The target is an AraC family ligand binding domain-containing protein from Mycobacterium tuberculosis.

Target sequence: MSENSHHRLATTSLTLPPGARIERHRHPSHQIVYPSAGAVSVTTHAGTWITPVNRAIWIPAGCWHQHKFHGHTQFHGVALDPQRYRGGPATPTVLAVNPLMRELIIACSVSYTHL

Starting minibinder: EEVLDARRNGRVRITLDADGRVDSIDFEPSEAIRNRPLRLVLESPRYRLALVFVADAGPIRIDMRNRPRGTYTLRIIDAATNEVLAAAEVRAAD

The two are predicted to dock like this:
Amino acid sequence: MSENSHHRLATTSLTLPPGARIERHRHPSHQIVYPSAGAVSVTTHAGTWITPVNRAIWIPAGCWHQHKFHGHTQFHGVALDPQRYRGGPATPTVLAVNPLMRELIIACSVSYTHL
Amino acid sequence: EEVLDARRNGRVRITLDADGRVDSIDFEPSEAIRNRPLRLVLESPRYRLALVFVADAGPIRIDMRNRPRGTYTLRIIDAATNEVLAAAEVRAAD
């Protein structure tokens, strides 16, 4: 089990069965976690957040977290470099996702594009 | 595109892009491991993903397009016993 910060987060997309979870980890990038299908819950030191398809979760760089997936889930994680993106919440935060933001998150997670 | 048989435990499909980099990894559990709690670990020196799931719930797809290049190890592990059920080396061209 890796707890070490030499592992880097890349923007990613996963197709996951019901009840899957990603084990507790952290990374030096900010992350936006978004389910385009299904739902995801994120647990951090500050609590547990659950997001359906019209919400995303902001996870600040360095924050230990774990994901659980509810139903068949299409998971998108967008990695943001803190040196480029200095704004944004200092704590895990739920974000509203409108249709334009949904398409931008999905496009970023399935292409070779970086933010 | 490559398909790796994990024998009776399922199939691993590895899809490559035009540059020879790994585009995606798909794992389809077989009926033989139905209802087992499983751990999938995909790892390289720069990247680690550890998923825990129950095998009766359908396939898993990992999009690799934004991952660092290099060689990854993939292991499918019985989460209750820690037995390695399948292992593969997933190579992306440099």

All structures and binding outcomes here are computed predictions, not measurements.

## Design 1: V54→T, N66→R

Provided V54→T and N66→R are present, the binder's predicted hold tightens greatly. Like the asparagine, R66 meets target T11 and S111, but it also reaches S109, V110 and the C108 backbone. Binder Y47 gains contact with target R8 and L9, while position 54 still has no steady partner. Arginine's reach may help, though neither substitution is tested alone. This becomes the current lead.

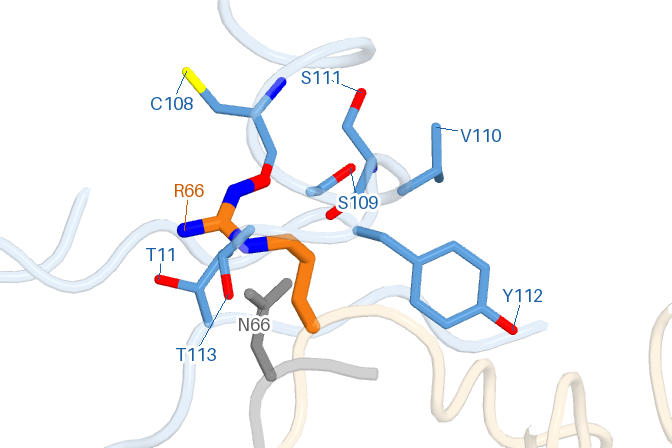
N66→R near target T11 and C108 to T113, with the old side chain gray, the new one orange and the target blue. Dashes in these pictures mark polar contacts in a single prediction; a bond that most other predictions lack is treated as absent in the text.

## Design 2: Y47→D, D56→E

Introducing Y47→D and D56→E leaves predicted affinity about unchanged. The tyrosine rests against target R8, L9 and A10, whereas aspartate only grazes that loop, and binder R46 loses its backbone hydrogen bond to R8. Position 56 stays uninvolved. The lost contacts seem dispensable, and the current lead stands.

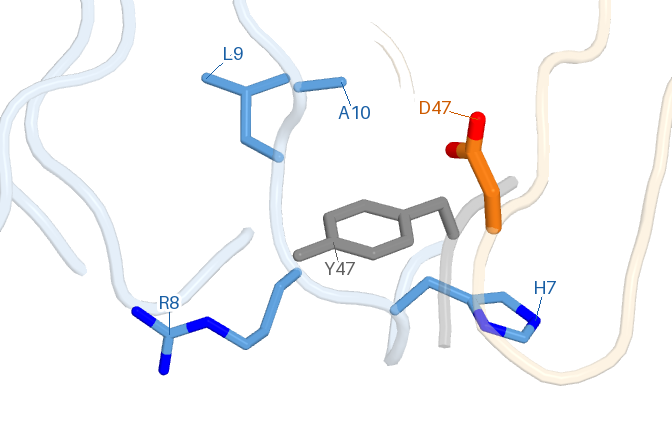
Y47→D beside target H7 to A10.

## Design 3: E43→S, R65→L

Relative to the current lead, E43→S with R65→L makes the modelled interaction much weaker. Leucine keeps contact with target V110 but loses arginine's hydrogen bond to that backbone and its contact with Y112. Binder R66 also loses its bond to target S111. Since E43 only skimmed target H7, position 65 is the likelier cause.

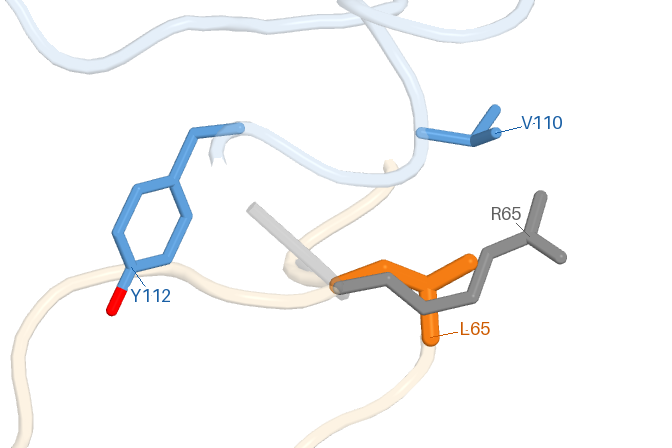
R65→L beside target V110 and Y112.

## Design 4: A55→L, P59→V

With A55→L and P59→V, binding is expected to increase. Leucine reaches target P17 and A20, a nonpolar patch the alanine missed, while position 59 remains peripheral. The binder shifts, pairing the backbones of its V52 and T54 with target E23 and R21, and giving up the salt bridge from its R39 to E23. The new packing and strand pairing plausibly outweigh that loss. Both substitutions enter the current lead.

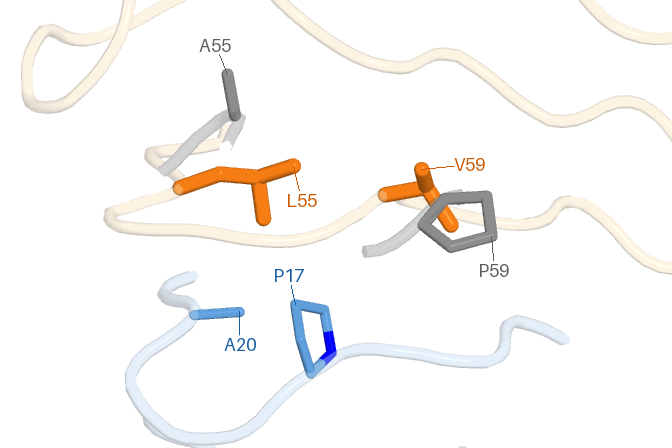
A55→L and P59→V near target P17 and A20.

## Design 5: R46→I, F53→W

When R46→I and F53→W are present, the predicted hold loosens sharply, and the binder has no reliable placement. R46 had no steady partner, and F53 only brushed target R21 to E23. A bulkier ring might disturb the paired strand, but the contacts don't settle it.

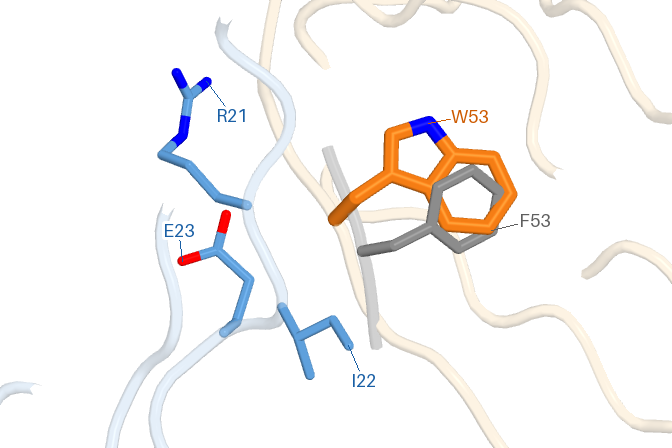
F53→W overlaid on the earlier pose, near target R21 to E23.

## Design 6: R61→F, P68→V

Introducing R61→F and P68→V greatly decreases predicted affinity, leaving no trustworthy complex. R61 lay against target T15 and paired with its backbone, while P68 made no lasting contact. Phenylalanine could in principle keep that backbone bond, so the cause may be its ring or a change in the loop that held the proline.

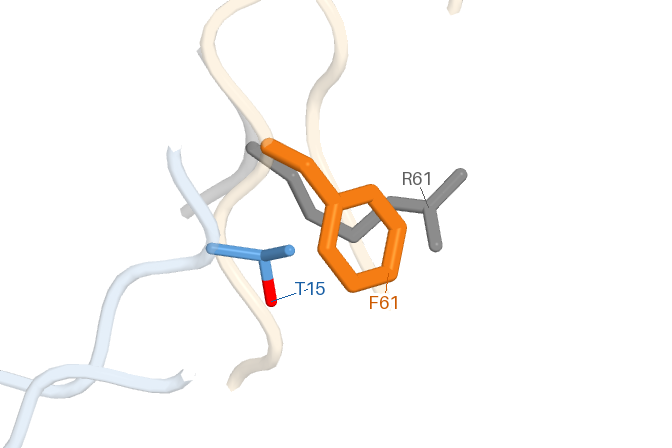
R61→F overlaid on the earlier pose, beside target T15.

## Design 7: D5→P, V52→P

Compared with the current lead, D5→P with V52→P makes the modelled interaction far weaker, with no dependable pose. V52 pairs with the backbone of target E23, and proline lacks the amide hydrogen that strand pairing uses. That is a likely explanation, although P5 could also disturb the fold from outside the interface.

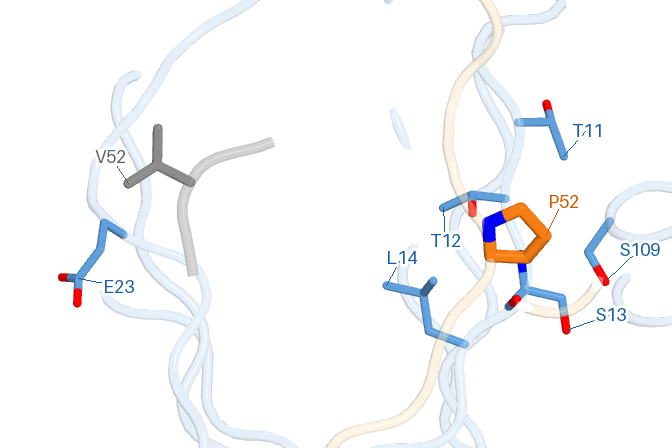
V52→P overlaid on the earlier pose, with target T11 to L14, E23 and S109.

## Design 8: V59→T, I60→A

Once V59→T and I60→A are made, binding is expected to drop steeply, and the binder's position becomes uncertain. V59 only grazed the target, but I60 sat against target L16. Shrinking it to alanine probably removes useful hydrophobic packing.

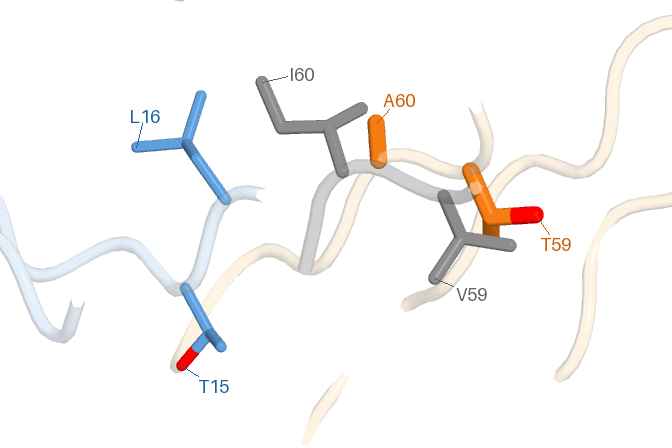
V59→T and I60→A overlaid on the earlier pose, near target T15 and L16.

## Design 9: L55→Y, D63→Q

With L55→Y and D63→Q in place, the predicted hold stays about the same, though in a different pose. Tyrosine gives up leucine's contacts with target P17 and A20, so these appear not to be essential. Q63 retains the backbone bond to target S13. The current lead is kept.

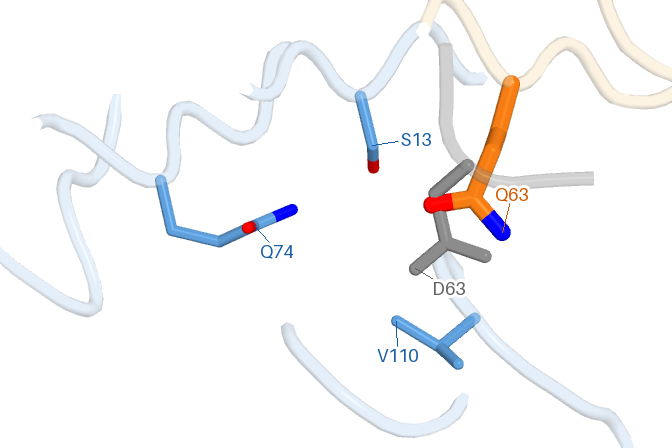
D63→Q with target S13, Q74 and V110.

## Design 10: E1→Q, R66→N

Introducing E1→Q and R66→N increases predicted affinity. Position 1 stays off the interface. By now R66 only leans on target S111, and the restored asparagine instead hydrogen bonds to the V110 backbone. The shorter side chain may suit the pose adopted since design 4, though removing a negative charge at position 1 could also contribute. This is the new current lead.

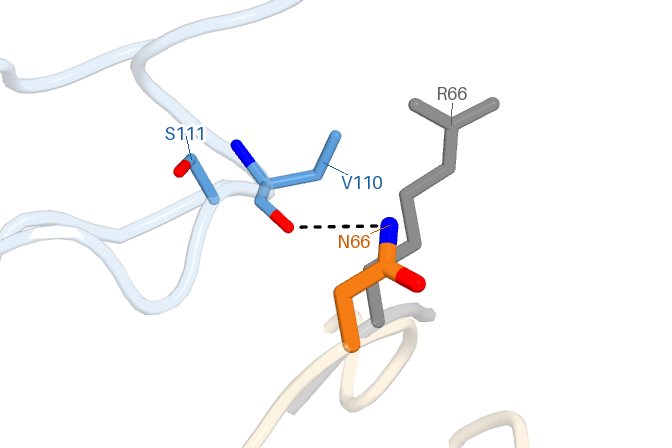
R66→N beside target V110 and S111.

## Design 11: G58→Q, R65→K

Relative to the current lead, G58→Q with R65→K makes the modelled interaction much weaker. Q58 gains contact with target P17, K65 skims target V110 as the arginine did, and binder R67 adds a bond to the V110 backbone. These contacts don't explain the drop; the loop may need glycine's flexibility.

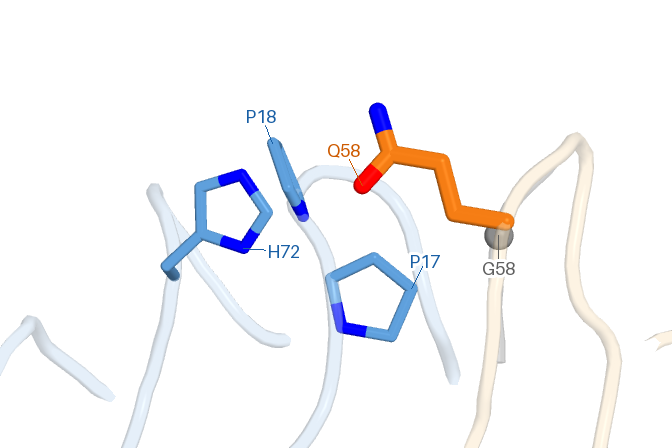
G58→Q near target P17, P18 and H72.

## Design 12: L51→P, N66→R

For the variant with L51→P and N66→R, binding is expected to decrease. Arginine only brushes target A107 to V110, without asparagine's hydrogen bond. Proline loses a light contact with target L14 and may distort its own strand. Arginine featured in a predicted gain in design 1, so any cost here probably depends on context.

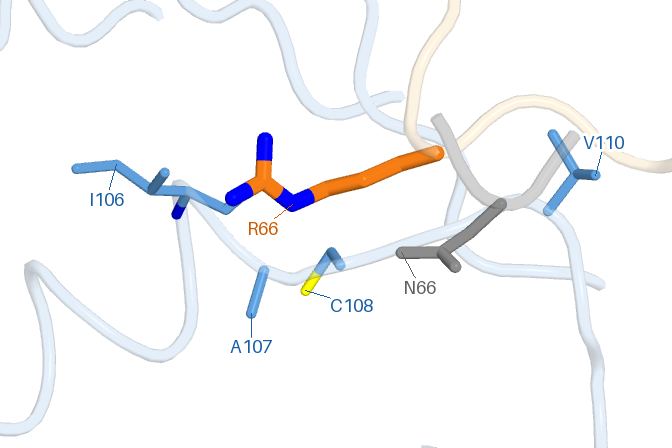
N66→R near target I106, A107, C108 and V110.

## Design 13: R48→L, L49→E

Provided R48→L and L49→E are present, the predicted hold loosens greatly. Position 48 loses its light contact with the target's N-terminal loop, and glutamate abandons leucine's place against target T12. The binder shifts, and its R67 loses bonds to target T11 and S109. A charge may be unwelcome at the formerly nonpolar position 49.

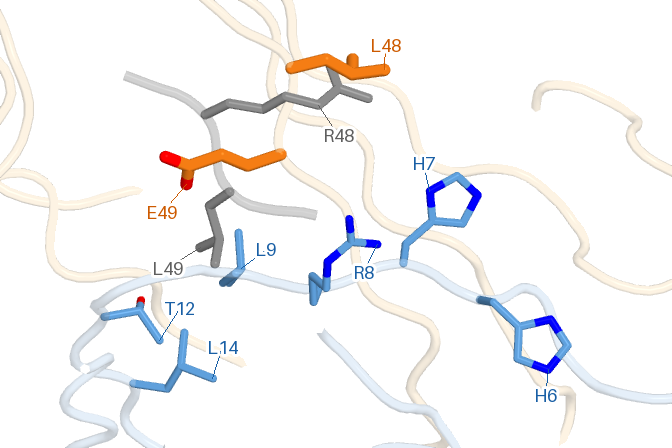
R48→L and L49→E near target H6 to L9, T12 and L14.

## Design 14: R46→A, R61→K

Introducing R46→A and R61→K leaves predicted affinity roughly level. Alanine loses only a glancing contact with target Y112. Lysine keeps both the backbone bond and the packing at target T15, suggesting that either long, basic side chain serves. The current lead stays.

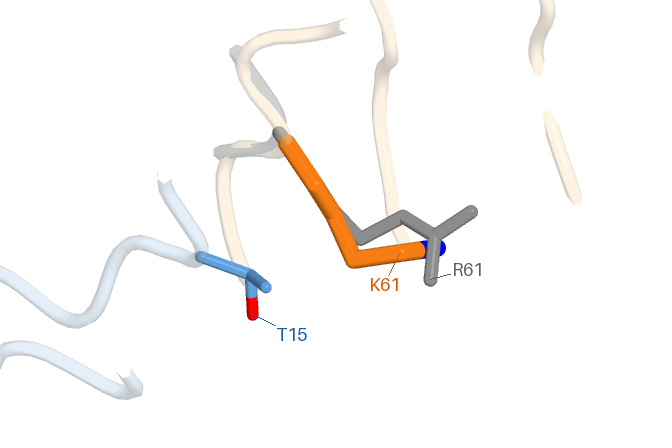
R61→K beside target T15.

## Design 15: F53→N, N66→Y

Against the current lead, F53→N with N66→Y makes the modelled interaction far weaker. N53 meets target A20, and Y66 lies along target V110 to Y112 without asparagine's hydrogen bond. The binder shifts, and its V52 and T54 lose their backbone pairing with target E23 and R21. The added packing apparently cannot compensate.

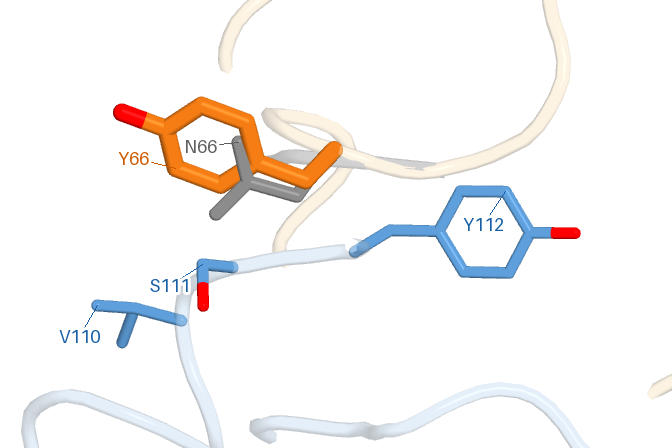
N66→Y near target V110 to Y112, with the old binder overlaid on the new pose.

## Design 16: I60→F, R67→N

Once I60→F and R67→N are made, binding is expected to fall sharply, and the pose changes. Phenylalanine meets target P17 and A20 instead of L16. R67 had hydrogen bonded to the backbones of target T11, S109 and S111, whereas asparagine merely grazes T12, probably too short to span them. Either change could be responsible.

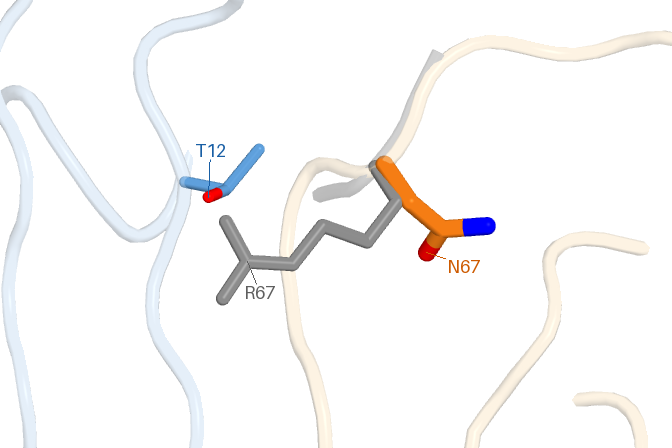
R67→N near target T12, with the old binder overlaid on the new pose.

## Design 17: R48→L, R67→E

With R48→L and R67→E, the predicted hold loosens greatly, and no convincing pose remains. Glutamate cannot donate hydrogen bonds to backbone carbonyls as arginine can, which likely undoes the link to target T11, S109 and S111. R48→L also appeared in design 13, however, and may share the blame.

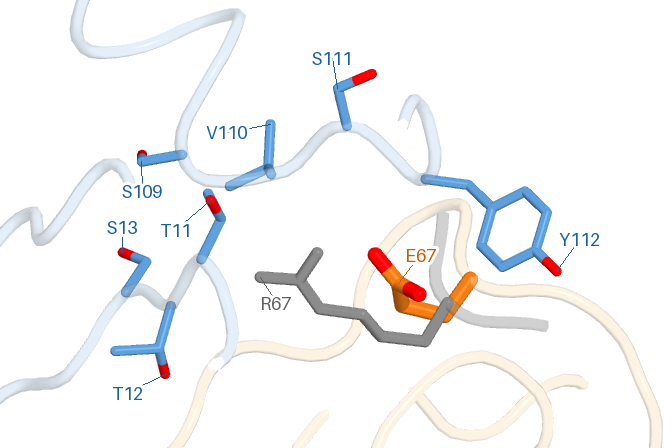
R67→E overlaid on the earlier pose, near target T11 to S13 and S109 to Y112.

## Design 18: Y47→T, D56→Y

Introducing Y47→T and D56→Y leaves predicted affinity about where it was. Threonine loses contact with target A10, while Y56 settles against target G19 and hydrogen bonds to R21. The binder shifts, costing its R67 the bonds to target T11 and S109. Gains and losses may cancel, and the current lead remains.

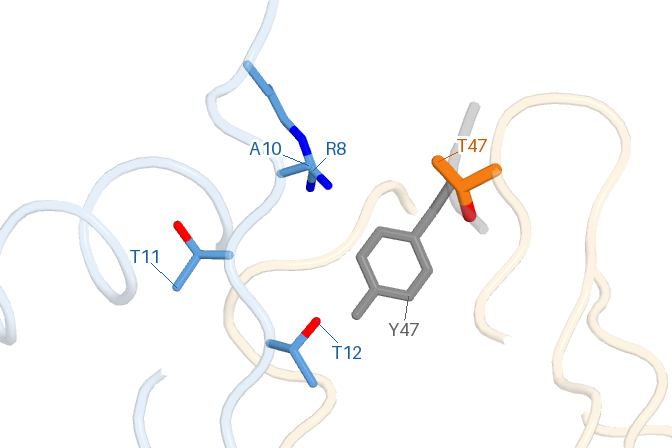
Y47→T near target R8 and A10 to T12.

## Design 19: L49→I, I62→K

Relative to the current lead, L49→I with I62→K makes the modelled interaction much weaker, with no credible placement. L49 rested on target T12 and I62 on target L14. Putting a charged lysine against that leucine seems more disruptive than the conservative change at 49.

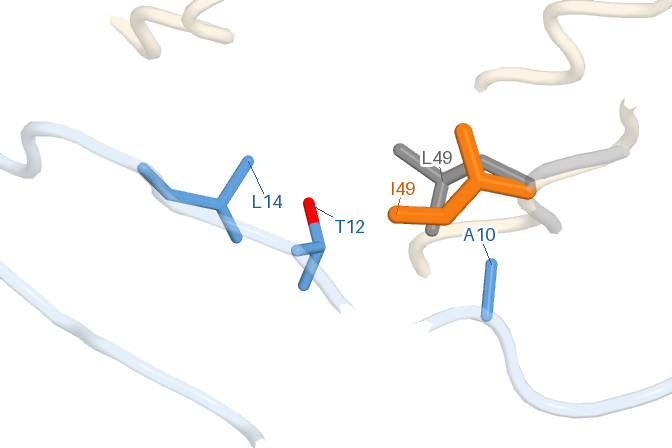
L49→I overlaid on the earlier pose, near target A10, T12 and L14.

## What the predictions favor

The best overall is design 10, predicted to bind far better than the start, with a confidently modelled interface. It carries E1→Q, V54→T, A55→L and P59→V, and position 66 is back to asparagine.

Final sequence: QEVLDARRNGRVRITLDADGRVDSIDFEPSEAIRNRPLRLVLESPRYRLALVFTLDAGVIRIDMRNRPRGTYTLRIIDAATNEVLAAAEVRAAD

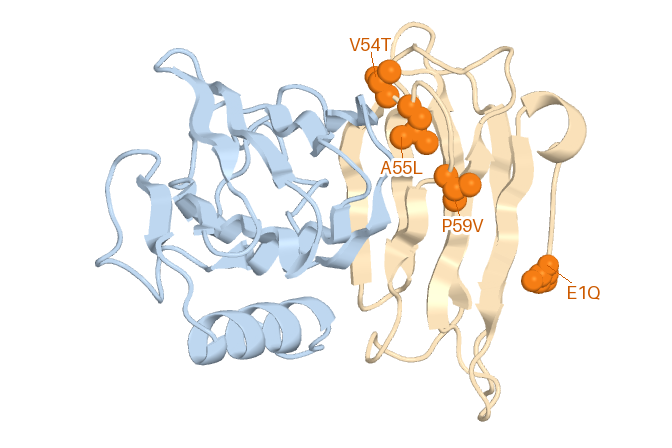
The final complex, with the target pale blue, the binder pale orange and side chains that differ from the start as orange spheres.

The predictions favor a binder that pairs backbones with the target's strands: binder 52 and 54 with target E23 and R21, and binder 61 and 63 with target T15 and S13. Lysine or arginine suits 61, and threonine at 54 adds a hydrogen bond to E23. Aliphatic side chains fit at binder 49, 60 and 62, against target T12, L16 and L14. Leucine at 55 covers target P17 and A20, though it appears replaceable.

Around target T11 and S109 to S111, the predictions favor hydrogen bond donors in the binder's loop, with asparagine at 66 and arginine at 67 in the final pose. Binder positions 46, 47 and 56 look tolerant.

Substitutions were made in pairs, so the cautions are inferences. Avoid proline at binder 51 and 52, charge at 49 and 62, and a much smaller or larger residue at 60. Be wary, too, of replacing the binder's R48, F53, R65 or R67, since every design that did so is predicted to bind far more weakly.